Substitutions in a minibinder against Pseudobutyrivibrio FlgN

The target is the FlgN protein from Pseudobutyrivibrio.

Target sequence: MENMDYVVMLRESLEKKVDILEVLLIRNKEQAAILQDPNTSPDDLEKNMNMKAELIDRIVMLDDGFEQLFNRVKAILDEDRDSYADEIRLMQDLIRRITELTADVEATEYKNKEYAKTRFSNIKKDLREVKKSGDVVSSYYKNMMANNKVDEPAFWDKKK

Starting binder sequence: MTLEEKYERIRRDKKEVKLLSKFYKDFAKFMFRRIERRVKNAKSPSELIIIRFFLFDLLMDEAFEGMIELSEELEEQSEEMKKKLKKKKK

Predicted structure:
Amino acid sequence: MENMDYVVMLRESLEKKVDILEVLLIRNKEQAAILQDPNTSPDDLEKNMNMKAELIDRIVMLDDGFEQLFNRVKAILDEDRDSYADEIRLMQDLIRRITELTADVEATEYKNKEYAKTRFSNIKKDLREVKKSGDVVSSYYKNMMANNKVDEPAFWDKKK
Amino acid sequence: MTLEEKYERIRRDKKEVKLLSKFYKDFAKFMFRRIERRVKNAKSPSELIIIRFFLFDLLMDEAFEGMIELSEELEEQSEEMKKKLKKKKK
């Protein structure tokens, strides 16, 4: 492989990472909305989580071997900066963008973790409410039917 | 509530707790990769101390342990309601 081939490989890897991080940030903002909306279904959350998992797997694959490639390219550029001046500027911009996007993704991940904790707390409350609720209608009606068929169905507590 | 309404709420709660547990595992894995990079680049003992506290909080988060306990209880309640519904069939 020629030196320019290594430089192009690094640039393309950085470009792909920017694209993936931009989509991941969008999925994190969607996730925040899902977690804060009590009317969303578990299916909505699951679909979002699956899309995020795919994006993260792609980032992990791109990061595999990145340090070796980066160090190789850095050595090439240190020996001949003038021949690669445009590529250096472009890659510096890409790295700056990746740093910014990564910070934004981390911030939204942390916020979404807090939203998820609130959602979990609400499920705890729901279980307590379910356990406190009695089986009012069925038990009362069965006792009336078992004792005698003539009793009219009592109008049980009818509110839901 | 009716027994059927209780069963459906418990089923939904079970699915949601399972998804939240997976969410937390995914969050932890993502942040762990960031921790590894910060450890590699740490320049001072105080940076390492901060990283160690974050890692400990992540691994020992009471919400995660509570999710496991709640998932087990929801499973038990679901089976209990399912048995009661079989007795009421027809």

All structures and changes in binding described here are computed predictions, not measurements.

Round 1. Glu16→Gln/Leu70→Lys alters the starting binder, which is the first parent. Glu16 touches target Ile123 and forms a salt bridge with Arg119, while Leu70 rests on target Phe120, Ile123 and Lys124. The variant comes out far behind in the prediction and is dropped. It has no reliable modelled pose. Losing a charge pair or placing a charge against nonpolar side chains could each be responsible.

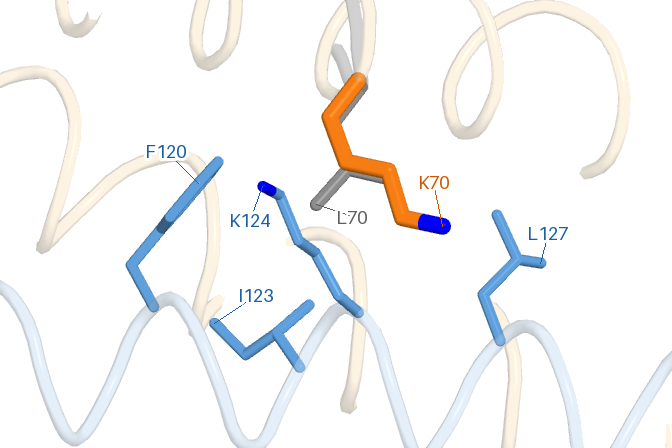
Leu70→Lys, overlaid on the parent's pose, is shown near target Phe120, Ile123, Lys124 and Leu127, with the old side chain gray, the new one orange and target residues blue. Only one of the repeated predictions is pictured each time, with dashes for its possible hydrogen bonds; some don't hold up in repeat predictions, and the text doesn't count them.

Round 2. Gly66→Val replaces a third-helix residue that only grazes target Phe120. The prediction is about level, so the parent stays. Val66 finds no lasting contact. Binder Tyr24 gains backbone hydrogen bonds to target Lys113 and Lys117, while Leu70 loses Phe120, and these shifts may cancel.

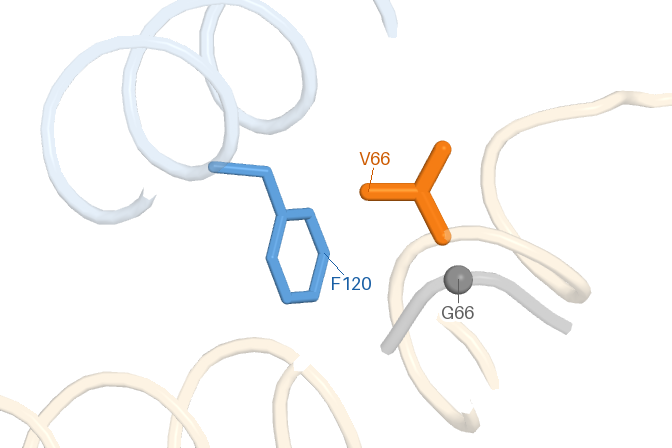
Gly66→Val is shown with target Phe120.

Round 3. Lys22→Met/Gly66→Pro changes a first-helix lysine lying against target Met49, along with the glycine near Phe120. This pair comes out behind in the prediction and is discarded. Met22 hardly reaches Met49, though Pro66 does meet Phe120. Proline may strain the helix, but its effect cannot be separated from that of Met22.

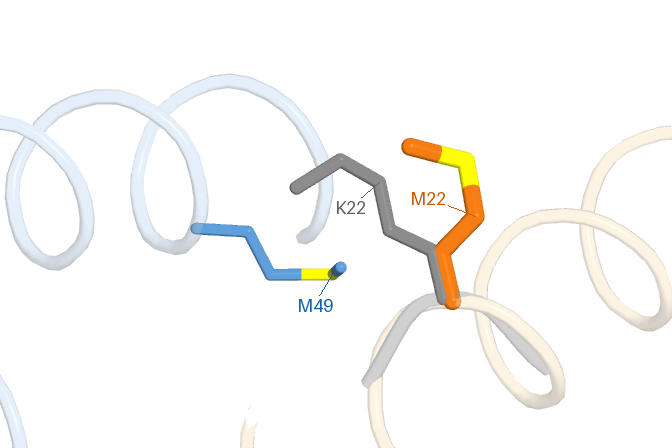
Lys22→Met is shown with target Met49.

Round 4. Glu5→Met affects a first-helix position with no persistent target contact. The variant ties with the parent in the prediction and is not kept. Met5 also stays off the target, which probably explains the indifference.

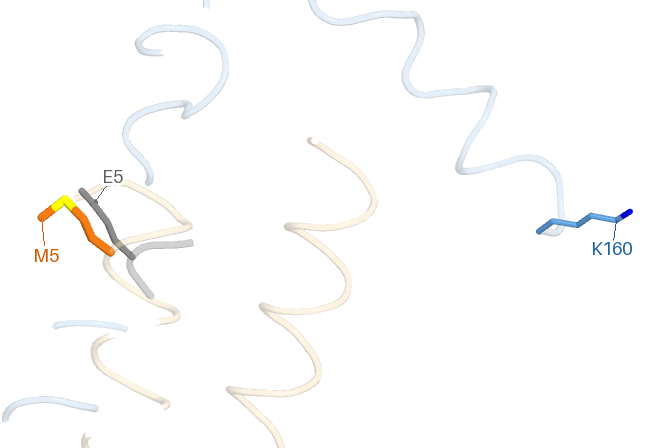
Glu5→Met is shown with target Lys160.

Round 5. Lys6→Arg replaces a residue that touches target Val130 and Ser133 and hydrogen-bonds to the Ser133 backbone. Predicted binding is essentially unchanged, and the parent stands. Arg6 retains only Val130, suggesting that the Ser133 contacts are dispensable with another long, positive side chain here.

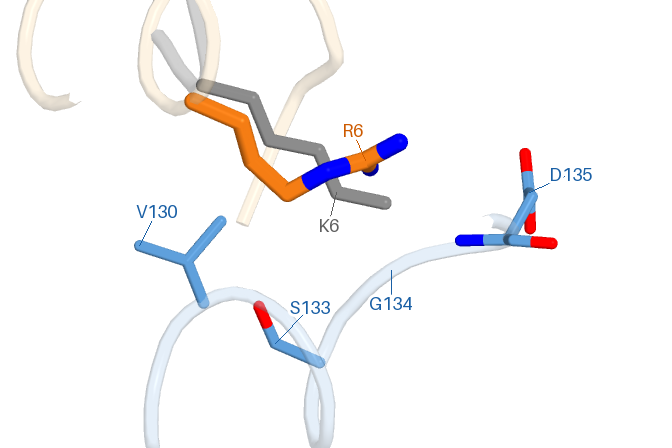
Lys6→Arg is shown with target Val130, Ser133, Gly134 and Asp135, the parent overlaid on the variant's pose.

Round 6. Leu20→Ile/Phe27→Trp changes two nonpolar residues in the first helix. Leu20 contacts target Ala116, Arg119 and Phe120, and Phe27 contacts Glu109, Tyr110 and Lys113. The pair comes out even in the prediction and is set aside. Ile20 loses Ala116, whereas Trp27 keeps all its neighbours and adds a hydrogen bond to the Glu109 backbone. Binder Arg37 also pairs with target Asp63. Both substitutions may be tolerated, or their effects may offset.

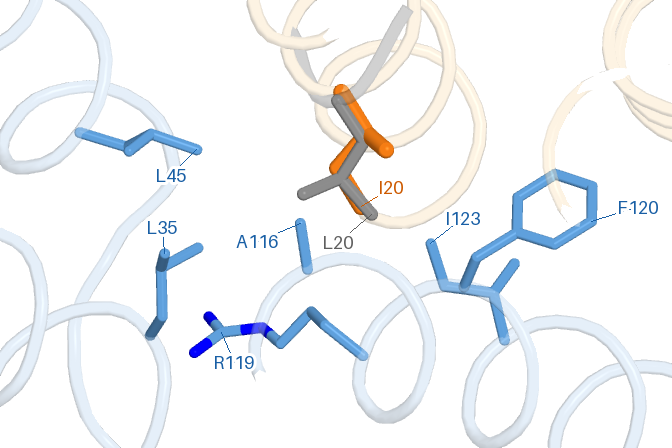
Leu20→Ile is shown among target Leu35, Leu45, Ala116, Arg119, Phe120 and Ile123.

Round 7. Arg33→Lys/Lys84→Gln alters a first-helix arginine resting on target Val60 and a third-helix lysine with no regular target contact. The prediction shows no clear change, and the parent remains. Lys33 only brushes Val60 and Gln84 stays unengaged, so the arginine's packing seems to contribute little.

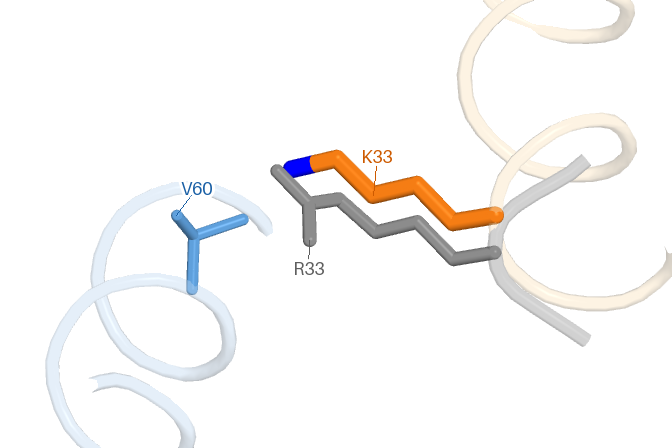
Arg33→Lys is shown with target Val60.

Round 8. Arg33→Asn puts a short, neutral residue in place of the same arginine on target Val60. The variant comes out neither ahead nor behind in the prediction and is not adopted. Asn33 scarcely touches Val60, implying that neither length nor positive charge is essential here.

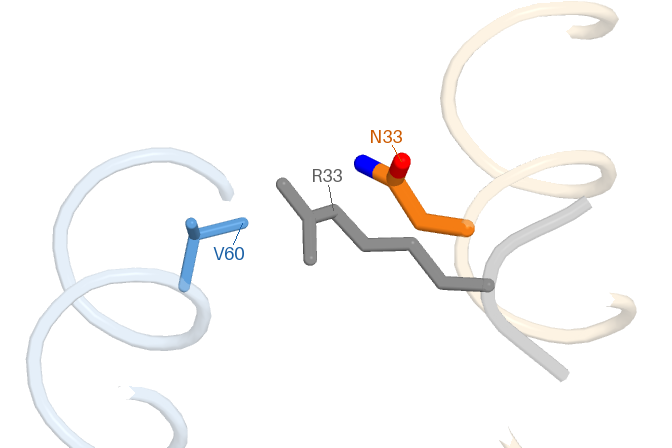
Arg33→Asn is shown with target Val60.

Round 9. Lys6→Asn replaces the lysine that contacts target Val130 and Ser133. In the prediction it comes out far behind, and Lys6 is retained. No dependable pose emerges, so new contacts cannot be assigned. Since arginine is tolerated, the position may need reach, positive charge or a residue that favors a helix more than asparagine does.

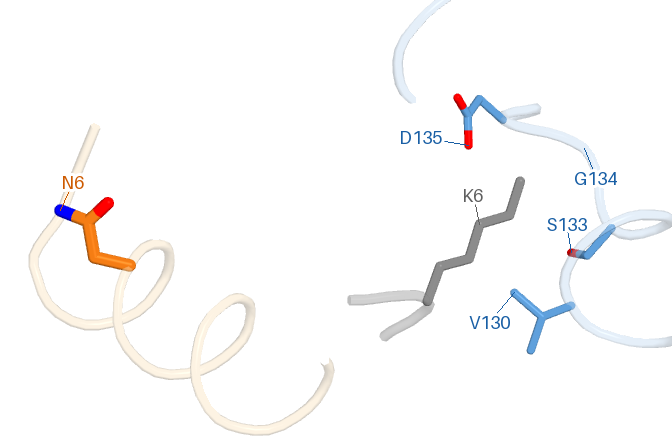
Lys6→Asn, overlaid on the parent's pose, is shown with target Val130, Ser133, Gly134 and Asp135.

Round 10. Asp13→Ile changes a first-helix residue that touches target Ile123 and the similarly charged Asp126. The variant comes out ahead in the prediction and becomes the parent. Ile13 lies against Asp126 and Leu127. Removing the repulsion and adding nonpolar contact probably outweigh losses elsewhere, including the salt bridge from binder Arg9 to target Glu129.

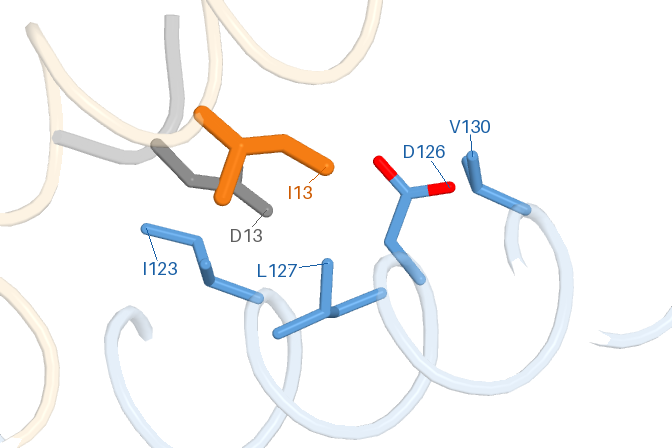
Asp13→Ile is shown with target Ile123, Asp126, Leu127 and Val130.

Round 11. Leu70→Phe enlarges a third-helix residue that now contacts target Phe120, Leu127 and Phe155. The prediction puts it behind the parent, so leucine stays. Phe70 keeps Phe120 and Leu127 but trades Phe155 for Lys124. The rigid ring may fit this nonpolar patch less well.

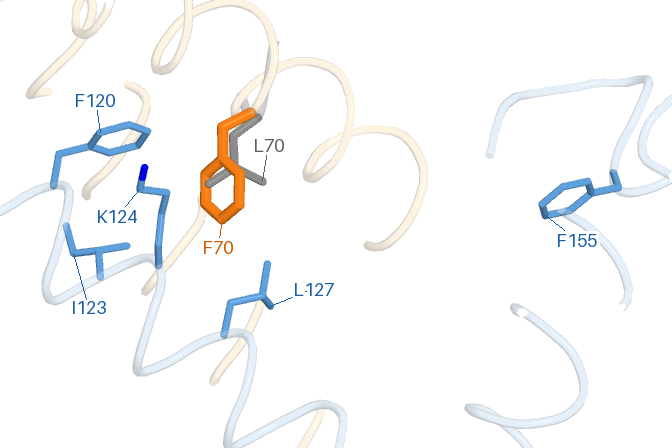
Leu70→Phe is shown with target Phe120, Ile123, Lys124, Leu127 and Phe155.

Round 12. Phe23→Glu replaces a first-helix ring surrounded by target Gln31, Leu35, Met49, Asn112, Lys113 and Ala116. It comes out behind in the prediction and is rejected. Glu23 hydrogen-bonds to Gln31, touches Met49 and forms a salt bridge with Lys52, but sits near the negative Glu109. The new polar contacts apparently cannot make up for that repulsion and the lost packing.

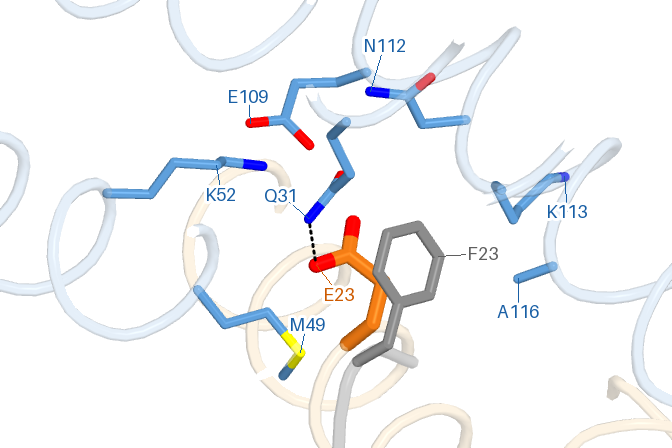
Phe23→Glu is shown with target Gln31, Met49, Lys52, Glu109, Asn112, Lys113 and Ala116.

Round 13. Phe27→Tyr adds a hydroxyl to the ring lying against target Glu109, Tyr110 and Lys113. This variant comes out ahead in the prediction and is carried forward. Tyr27 has the same neighbours, while target Tyr110 exchanges binder Met31 and Phe54 for Phe53 and Asp57. The hydroxyl may suit these polar surroundings, but the contacts give no clear explanation.

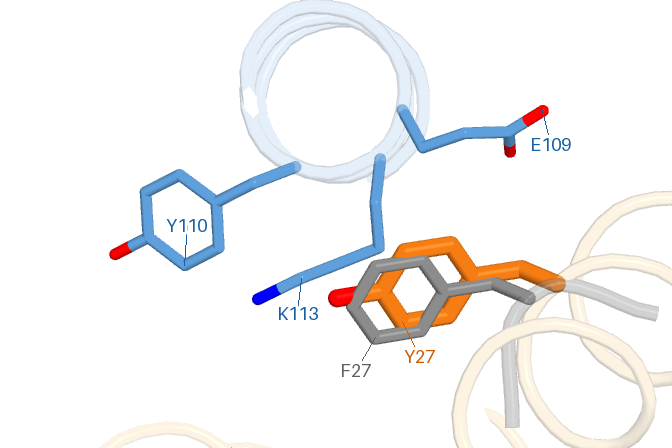
Phe27→Tyr is shown with target Glu109, Tyr110 and Lys113.

Round 14. Asn41→His/Leu70→Phe alters a first-helix residue with no sustained target contact, plus the leucine on target Phe120, Leu127 and Phe155. Together they come out behind in the prediction, and neither is kept. His41 remains unengaged, and Phe70 again swaps Phe155 for Lys124. Given round 11, Phe70 is the likelier cause.

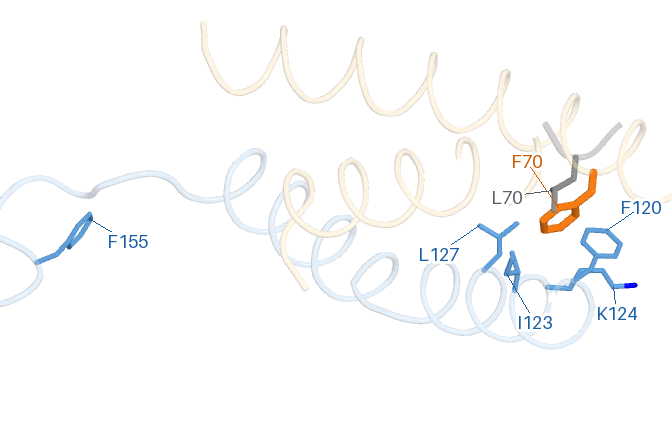
Leu70→Phe is shown in this variant with target Phe120, Ile123, Lys124, Leu127 and Phe155.

Round 15. Phe30→Leu shrinks a first-helix residue that spans target Ile56, Val105 and Glu109. The parent is kept, as the variant comes out behind in the prediction. Leu30 touches only Ile56, and binder Tyr27 and Phe53 both lose target Tyr110. Leucine seems too small to fill the site and support the neighbouring packing.

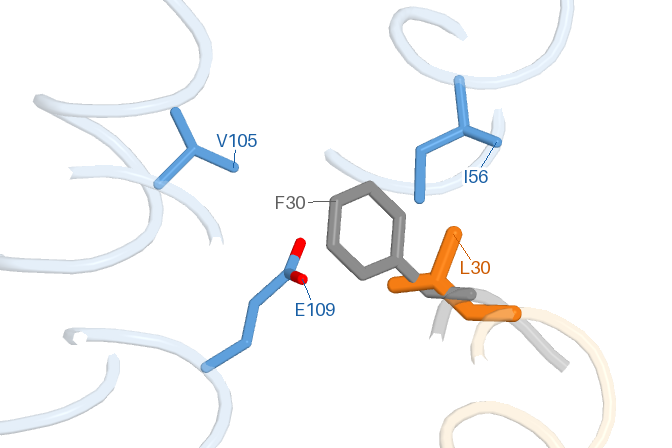
Phe30→Leu is shown with target Ile56, Val105 and Glu109.

Round 16. Lys15→Arg/Arg33→His changes two first-helix residues, which rest on target Pro42 and Val60, respectively. The pair comes out ahead in the prediction and becomes the parent. Arg15 keeps Pro42 and forms salt bridges with Asp43 and Glu46, while His33 keeps Val60 and hydrogen-bonds to Asp63. Binder Phe30 also gains target Leu24, and Arg37 pairs with target Glu67. Better matching of the acidic surface is a plausible reason, though neither substitution is tested alone.

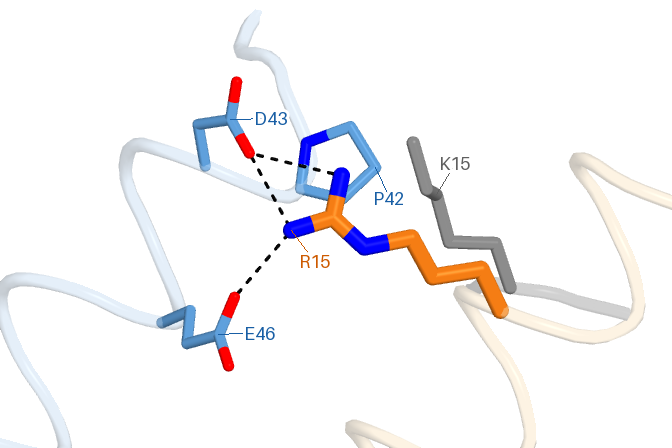
Lys15→Arg is shown with target Pro42, Asp43 and Glu46.

The best design carries Asp13→Ile/Lys15→Arg/Phe27→Tyr/Arg33→His. It comes out far ahead of the starting binder in the prediction, with a confidently modelled interface.

Final binder sequence: MTLEEKYERIRRIKREVKLLSKFYKDYAKFMFHRIERRVKNAKSPSELIIIRFFLFDLLMDEAFEGMIELSEELEEQSEEMKKKLKKKKK

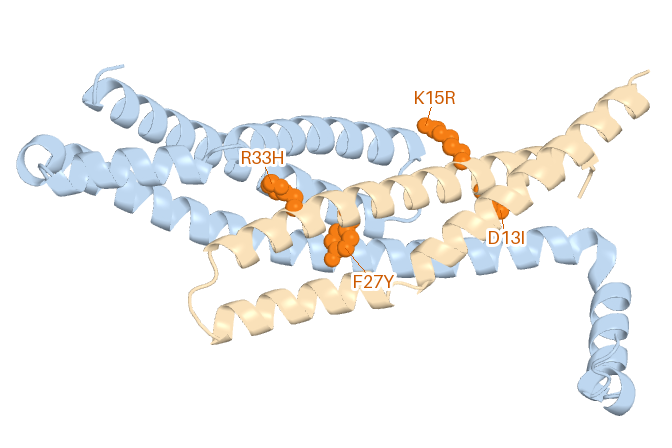
The final complex is shown with the target pale blue, the binder pale orange and the substituted side chains as orange spheres.

Against this target, the predictions favor a first helix with a large nonpolar and aromatic face. Binder Phe23 fills the site around target Leu35, Met49 and Ala116, Tyr27 lies against Tyr110 and Lys113, and Phe30 spans Ile56 and Val105. Aliphatic side chains at binder positions 13, 20 and 70 cover the target surface around Phe120 and Leu127, with leucine preferred to phenylalanine at 70.

Around this core, the predictions favor lysine or arginine at binder position 6, beside target Val130. Arg15 facing the target's acidic Asp43 and Glu46, and His33 facing Asp63, are favored as a pair. The final model also retains salt bridges from binder Glu16 to target Arg119 and from Arg34 and Arg38 to target Glu106, whose individual worth is untested.

The predictions argue against acidic residues at binder positions 13 and 23, asparagine at 6 and a smaller side chain such as leucine at 30. Gln16 with Lys70, and Met22 with Pro66, are disfavored as combinations.